The target is an FG-GAP repeat-containing protein from Profundicola chukchiensis, possibly a single domain of it: MILRFFLLTLFIFGINNLSAQTSLEAQNRILKQFNHLIPTSASFASWTMYEGDINGDKKKDYIFSYILSNKHNRSSHAGSGVILVTKGKSNKFSLLGHIPSSNKNIYAFNAFSKNILHLSEYDAASNYQKVKRQLKYQLKGGKFVRL

The starting design is a 75-residue minibinder: ESLEELEAMLKEIAASNPGKRIRLYIKFKDEDITMSSSVYPPRPAVSIILNSPKQFREILGESAKIESARIEVED

A model of the two together, with the target as the first chain:
């Protein structure tokens, strides 16, 4: 039986289908191209991608916030991180910065505004309930600099 | 539509679809930025997604108006 939720989604926002497909394709390419940045025992489980001219260079940029699971237990938590990339030549992406984490900390992308990247750091032991700190990064000279 | 309405929908969808992947696509009118998310399993990461709309409003203010949004559940 087809999901009623799928039909509701199409009714409310059907005019954005082409943009959503392009965003999904970009997500899949980033996941494949940057799989080498994560441990071989892990896989991308969840992610949030922001797409726009984030660094002011008039090129489309992507901020990719991710959560990892162990390949043998898809419900496990194996880490979290943030990848900033820009579109390069020949459908490849250029890595501008990577904020890796341990299995103790979880980073969530909150916003990008006025050239400042806003992140929340959660304590993984709190089951995503308690923000440990707020983080700010500025893109400077093609790299993220913590403020 | 509002970030509060989106948050309520996400909570309801996550509660109704345990063990399924949830995808979210948002276009923001005033920032010329789009956001997309893919969450699995929904229980641990849904709290982060559900807090993101609130954090956007706190940081972006009223300029974080949603132009369009779409939520999908994957089998």
């Amino acid at each position: 039986m087809i999901l009623r939720f799928f039909l509701l989604t199409l009714f409310i926002f059907g005019i954005n289908n082409l943009s959503a497909q392009t965003s999904l394709e970009a997500q899949n390419r980033i996941l494949k191209q940057f799989n080498h940045l994560i441990p071989t025992s892990a896989s991308f489980a969840s992610w949030t991608m922001y797409e726009g001219d984030i660094n002011g260079d008039k090129k489309k940029d992507y901020i990719f916030s991710y959560i990892l699971s162990n390949k043998h237990n898809r419900s496990s938590h194996a880490g979290s991180g943030v990848i900033l990339v820009t579109k390069g030549k020949s459908n490849k992406f250029s890595l501008l910065g990577h904020i890796p984490s341990s299995n103790k900390n979880i980073y969530a992308f909150n916003a990008f505004s006025k050239n400042i990247l806003h992140l929340s750091e959660y304590d993984a032991a709190s089951n995503y309930q308690k923000v440990k700190r707020q983080l700010k990064y500025q893109l400077k000279g093609g790299k993220f600099v913590r403020l | 539509e509002s970030l509060e309405e989106l948050e309520a929908m996400l909570k309801e969808i996550a509660a109704s679809n345990p063990g399924k992947r949830i995808r979210l696509y948002i276009k923001f009118k005033d920032e010329d930025i789009t956001m997309s998310s893919s969450v699995y399993p929904p229980r641990p990461a849904v709290s982060i997604i559900l807090n993101s709309p609130k954090q956007f409003r706190e940081i972006l203010g009223e300029s974080a108006k949603i132009e369009s949004a779409r939520i999908e559940v994957e089998d």

At the site, the binder's second strand pairs with the target strand running from Trp47 to Glu51, while its second helix lies against target Tyr50, Phe109, Ala111 and Tyr128. All structures and binding effects described here are computed, not measured in a laboratory.

The first design changes isoleucine 13 to tyrosine and isoleucine 59 to threonine, and the pair is predicted to be about neutral. Position 13, in the first helix, makes no steady contact with either side chain. In the second helix, Thr59 rests on target Ala111 as isoleucine does. The starting sequence remains the working design.

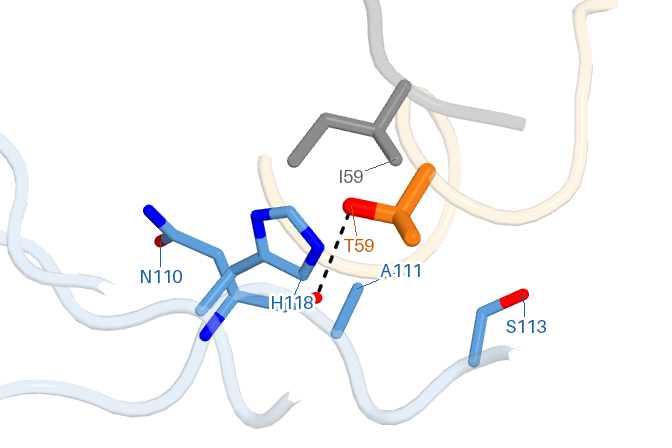
Isoleucine 59 to threonine, with the old side chain gray, the new one orange, and target Asn110, Ala111, Ser113 and His118 blue. These views use one predicted model apiece and draw its polar contacts as dashes; the text follows the consensus of the predictions, so the two can differ.

Changing leucine 60 to tyrosine, in the second helix, strengthens the modelled interaction. Leucine has no lasting contact, whereas tyrosine lies against target Ala111 and hydrogen-bonds to the backbone of target Phe112. Its longer reach and hydroxyl tip probably account for the gain. This becomes the working design.

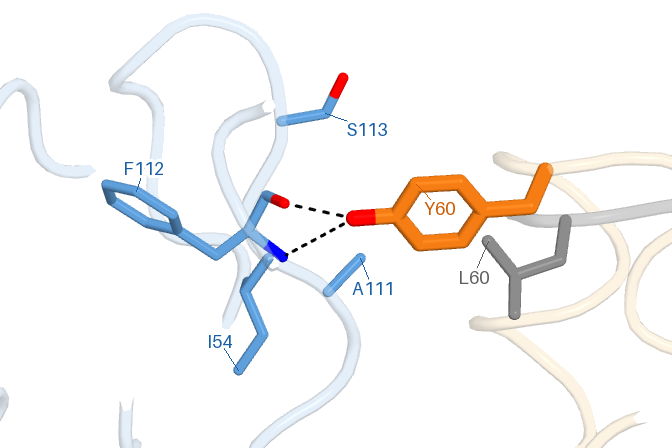
Leucine 60 to tyrosine near target Ala111, Phe112 and Ser113, with the old binder laid onto the new pose.

Tyrosine 25 to histidine in the first strand, with tyrosine 40 to glutamate in a loop, is estimated to boost binding greatly. His25 stays against target Ser19 and Ala20 and adds a hydrogen bond to the serine. Glu40 forms a salt bridge with target Arg74, which tyrosine only leans on, and pairs its backbone with target Ala45. Charge complementarity is a plausible contributor, although neither mutation is tested alone. Both are carried forward.

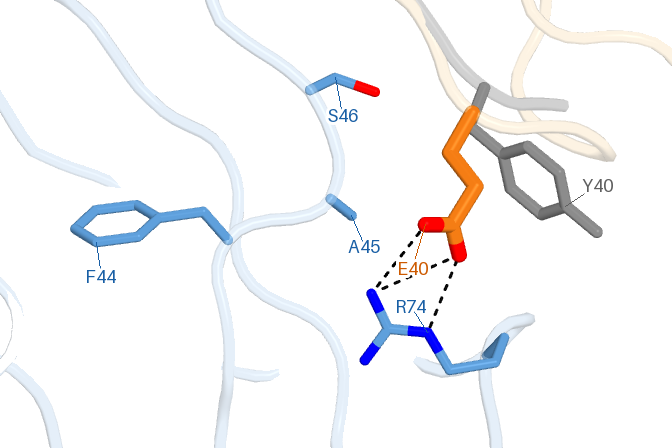
Tyrosine 40 to glutamate beside target Ala45, Ser46 and Arg74.

With isoleucine 33 to glutamate and isoleucine 48 to leucine, predicted affinity rises. Glu33, in a loop, keeps its contact with target Tyr50 and adds a hydrogen bond to it. In the second helix, Leu48 retains target Ile67 and Tyr128 and also reaches Tyr122, suggesting a better fit to this hydrophobic patch. Either may be responsible, and both enter the working design.

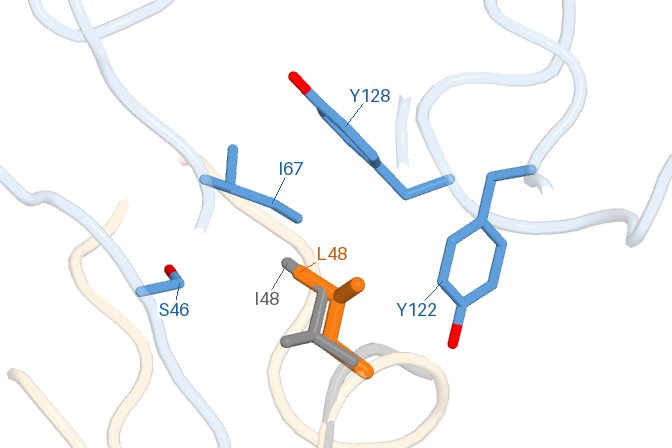
Isoleucine 48 to leucine among target Ile67, Tyr122 and Tyr128.

In the calculation, serine 36 to histidine with alanine 69 to lysine appears to compromise binding severely. His36 keeps the second strand's backbone pairing but loses serine's hydrogen bonds to target Ser23 and Gln27. In the third strand, Lys69 loses alanine's pairing with target Phe13, and the binder shifts. One or both sites may lack room for a large side chain. Neither mutation is kept.

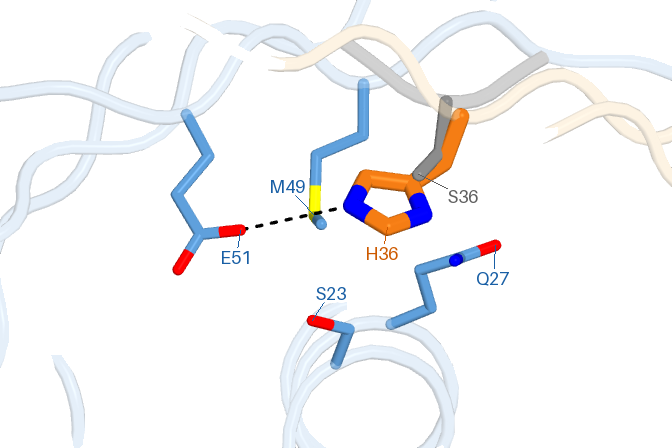
Serine 36 to histidine near target Ser23, Gln27 and Met49.

Combining threonine 34 to alanine with asparagine 51 to glutamine weakens the predicted interaction. Ala34, in the second strand, still pairs with target Glu51 but has no hydroxyl to bond with it. In the second helix, Gln51 trades hydrogen bonds with target Asn110 and Ser120 for others with Tyr122 and the Phe109 backbone. The new bonds apparently do not make up for the old, and the working design stands.

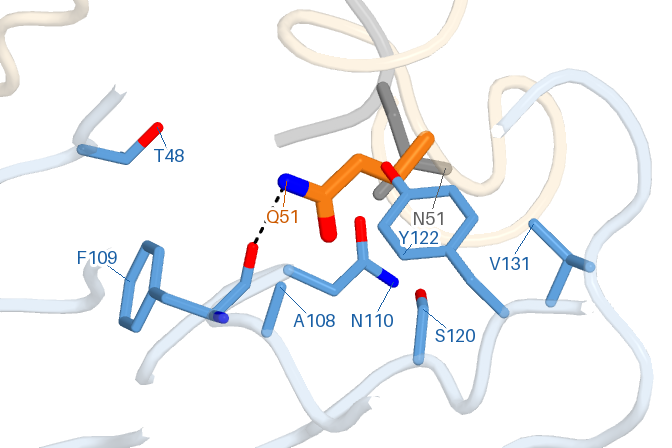
Asparagine 51 to glutamine among target Phe109, Asn110, Ser120 and Tyr122.

Arginine 21 to valine, in the first strand, is estimated to diminish binding sharply. Arginine lies against target Trp47 and hydrogen-bonds to the backbone of target Ala45. The short valine reaches neither, and the binder moves, which suggests that arginine anchors this end of the paired strands. Arg21 stays.

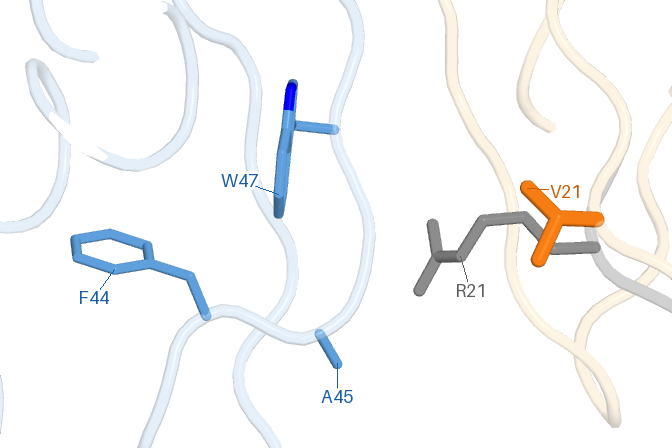
Arginine 21 to valine beside target Phe44, Ala45 and Trp47.

For histidine 25 to tyrosine with phenylalanine 56 to histidine, computed affinity falls. The restored Tyr25 also hydrogen-bonds to target Ser19 here, so that bond is not peculiar to histidine. In the second helix, His56 keeps target Tyr50 but exchanges contact with Ala111 for a bond to the Asn110 backbone. A more polar ring may suit that surface less, though the two effects cannot be separated. Both mutations are dropped.

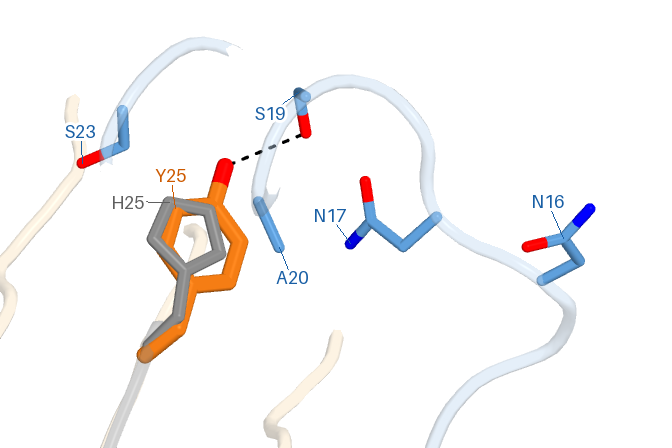
Histidine 25 to tyrosine near target Ser19, Ala20 and Ser23.

Valine 39 to lysine with glutamine 55 to lysine appears, by calculation, to compromise binding badly. In the working design, Val39 on the second strand touches target Ser46, and Gln55 on the second helix touches target Asn110. The variant cannot be placed reliably on the target, so its contacts are unknown. It is set aside.

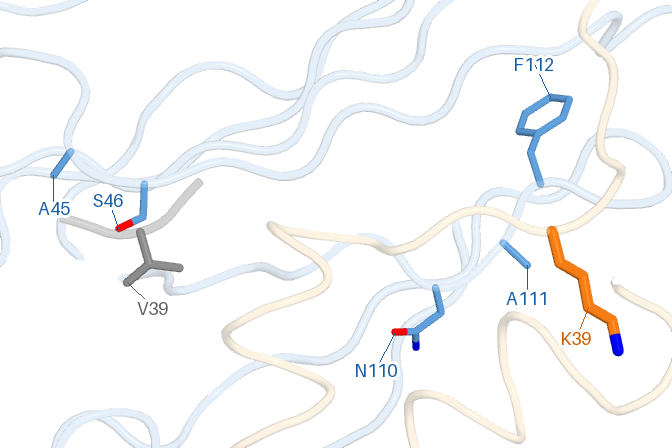
Valine 39 to lysine near target Ala45 and Ser46, with the variant laid onto the working design's pose.

Changing lysine 20 to arginine and lysine 27 to glutamate greatly weakens the modelled interaction. Lys20, in a loop, has no steady contact, and Lys27, in the first strand, only grazes target Ser19. The variant yields no trustworthy complex, a result these sparse contacts do not explain. Both lysines remain.

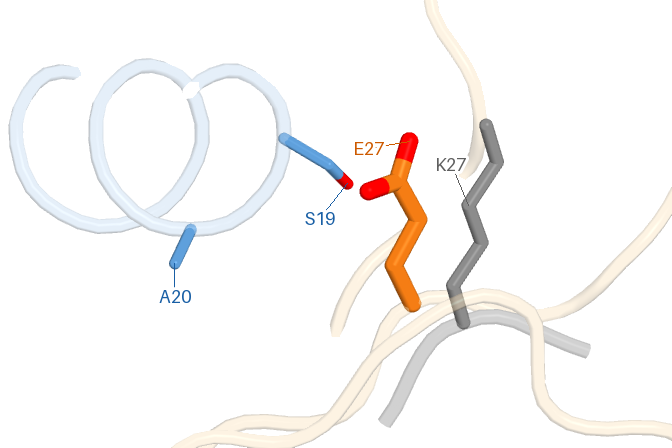
Lysine 27 to glutamate near target Ser19 and Ala20, superposed on the working design's pose.

Valine 39 to lysine, now alone, is estimated to diminish binding steeply. Again the binder's placement is uncertain, so this mutation is enough to reproduce the failure of the earlier double lysine design. A compact, strand-favoring valine probably fits against target Ser46 better than a long, charged chain. Val39 is retained.

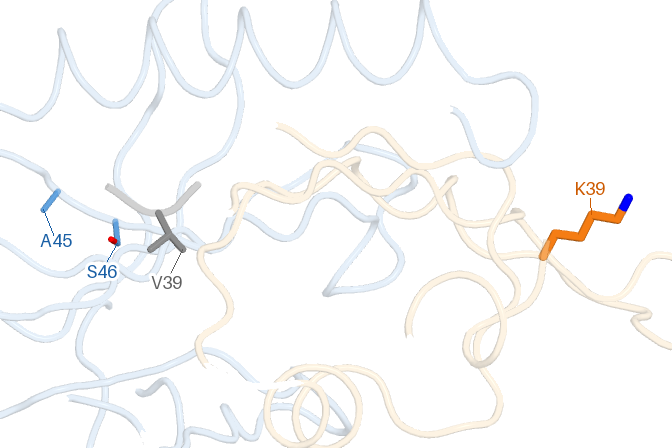
Valine 39 to lysine alone, superposed on the working design's pose beside target Ala45 and Ser46.

With arginine 23 to isoleucine and glutamate 74 to glutamine, expected affinity falls. Arg23, in the first strand, rests on target Leu24, while Glu74, in the third, just brushes target Leu8. Neither replacement holds a contact. Isoleucine may simply be too short to reach the leucine, however well their chemistry matches. The working design is unchanged.

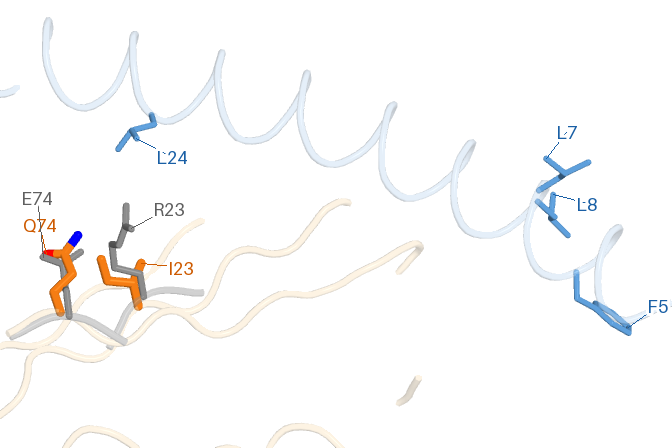
Arginine 23 to isoleucine and glutamate 74 to glutamine, with target Phe5, Leu7, Leu8 and Leu24.

Glutamine 55 to lysine with aspartate 75 to asparagine is predicted to compromise binding heavily. Position 55 loses target Asn110, the terminal residue 75 loses target Phe6, and the binder shifts. Lys55 has now appeared in two unfavorable designs, but never alone, so its own cost is uncertain. Neither mutation is adopted.

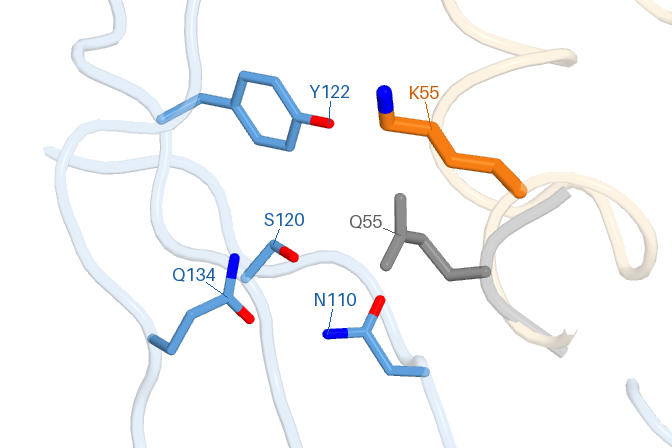
Glutamine 55 to lysine near target Asn110, Ser120, Tyr122 and Gln134.

Pairing isoleucine 13 to methionine with serine 36 to threonine sharply weakens the computed interaction. In the working design Ile13 now touches target Phe11, which methionine does not. Thr36 keeps its backbone pairing and meets target Trp47, yet loses the bonds to target Ser23 and Gln27 in a shifted complex. Even an added methyl may be too much there, though Met13 could share the blame. The pair is discarded.

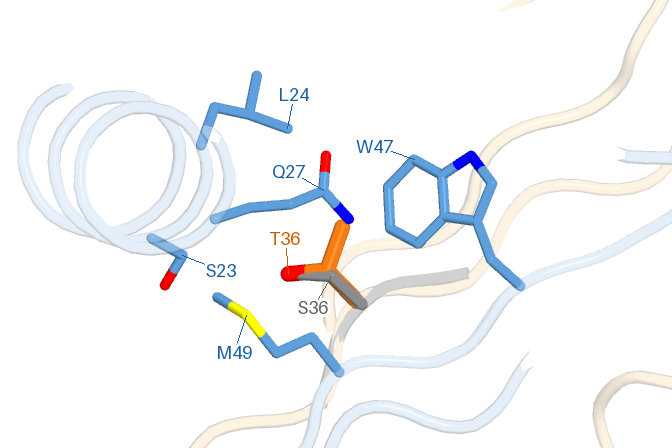
Serine 36 to threonine among target Ser23, Gln27, Trp47 and Met49.

Serine 52 to glutamine, in the second helix, is estimated to diminish binding greatly. Serine hydrogen-bonds to the backbone of target Phe109, whereas glutamine turns to target Thr48, and several distant contacts disappear. The site seems to call for a short polar group, and Ser52 stays.

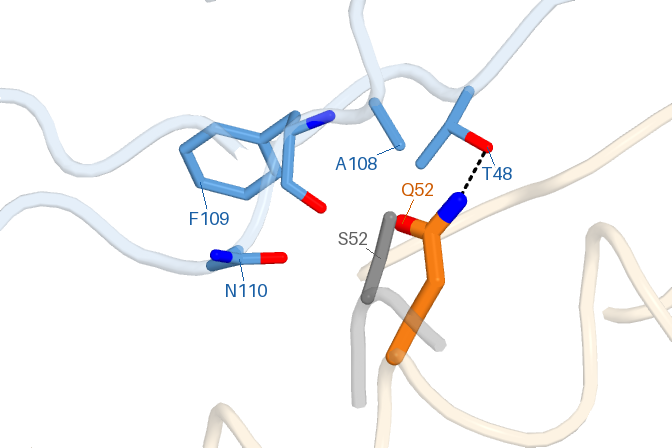
Serine 52 to glutamine beside target Thr48, Ala108 and Phe109.

For arginine 21 to phenylalanine with isoleucine 59 to leucine, predicted affinity falls steeply. Leu59 keeps target Ala111 and His118 and adds Asn110. Phe21 preserves contact with target Trp47 but, like valine, cannot bond to the Ala45 backbone. This suggests that packing alone is insufficient at position 21, although an effect of Leu59 is not excluded. Neither is kept.

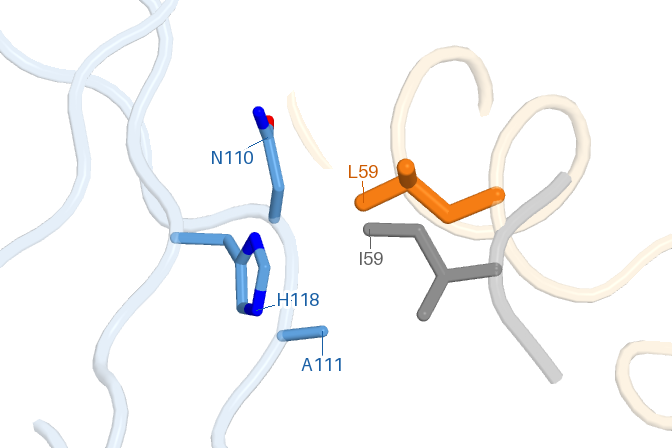
Isoleucine 59 to leucine near target Asn110, Ala111 and His118.

The best design overall carries His25, Glu33, Glu40, Leu48 and Tyr60, and is predicted to bind far better than the start, with a confidently modelled interface: ESLEELEAMLKEIAASNPGKRIRLHIKFKDEDETMSSSVEPPRPAVSLILNSPKQFREIYGESAKIESARIEVED

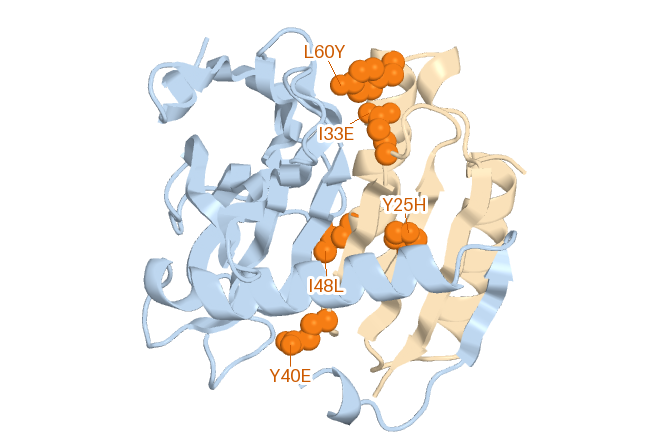
The final complex, with the target pale blue, the binder pale orange, and side chains that differ from the start as orange spheres.

The predictions favor a binder that pairs backbones with the target along two strands, its second with target Trp47 to Glu51 and its third with target Thr9 to Phe13. Around the second strand, they favor a small hydroxyl at binder position 36, a compact valine at 39, and an arginine at 21 that both packs and donates a hydrogen bond. Glutamates at 33 and 40 complement target Tyr50 and Arg74, though each, like His25 and Leu48, is supported only as half of a pair.

On the second helix, the predictions favor hydrophobic side chains at 48 and 56, short polar ones at 51 and 52, and a tyrosine at 60 that reaches the target backbone. They argue most directly against valine at 21, lysine at 39 and glutamine at 52, and more tentatively against added bulk at 36 or 69 and lysine at 55.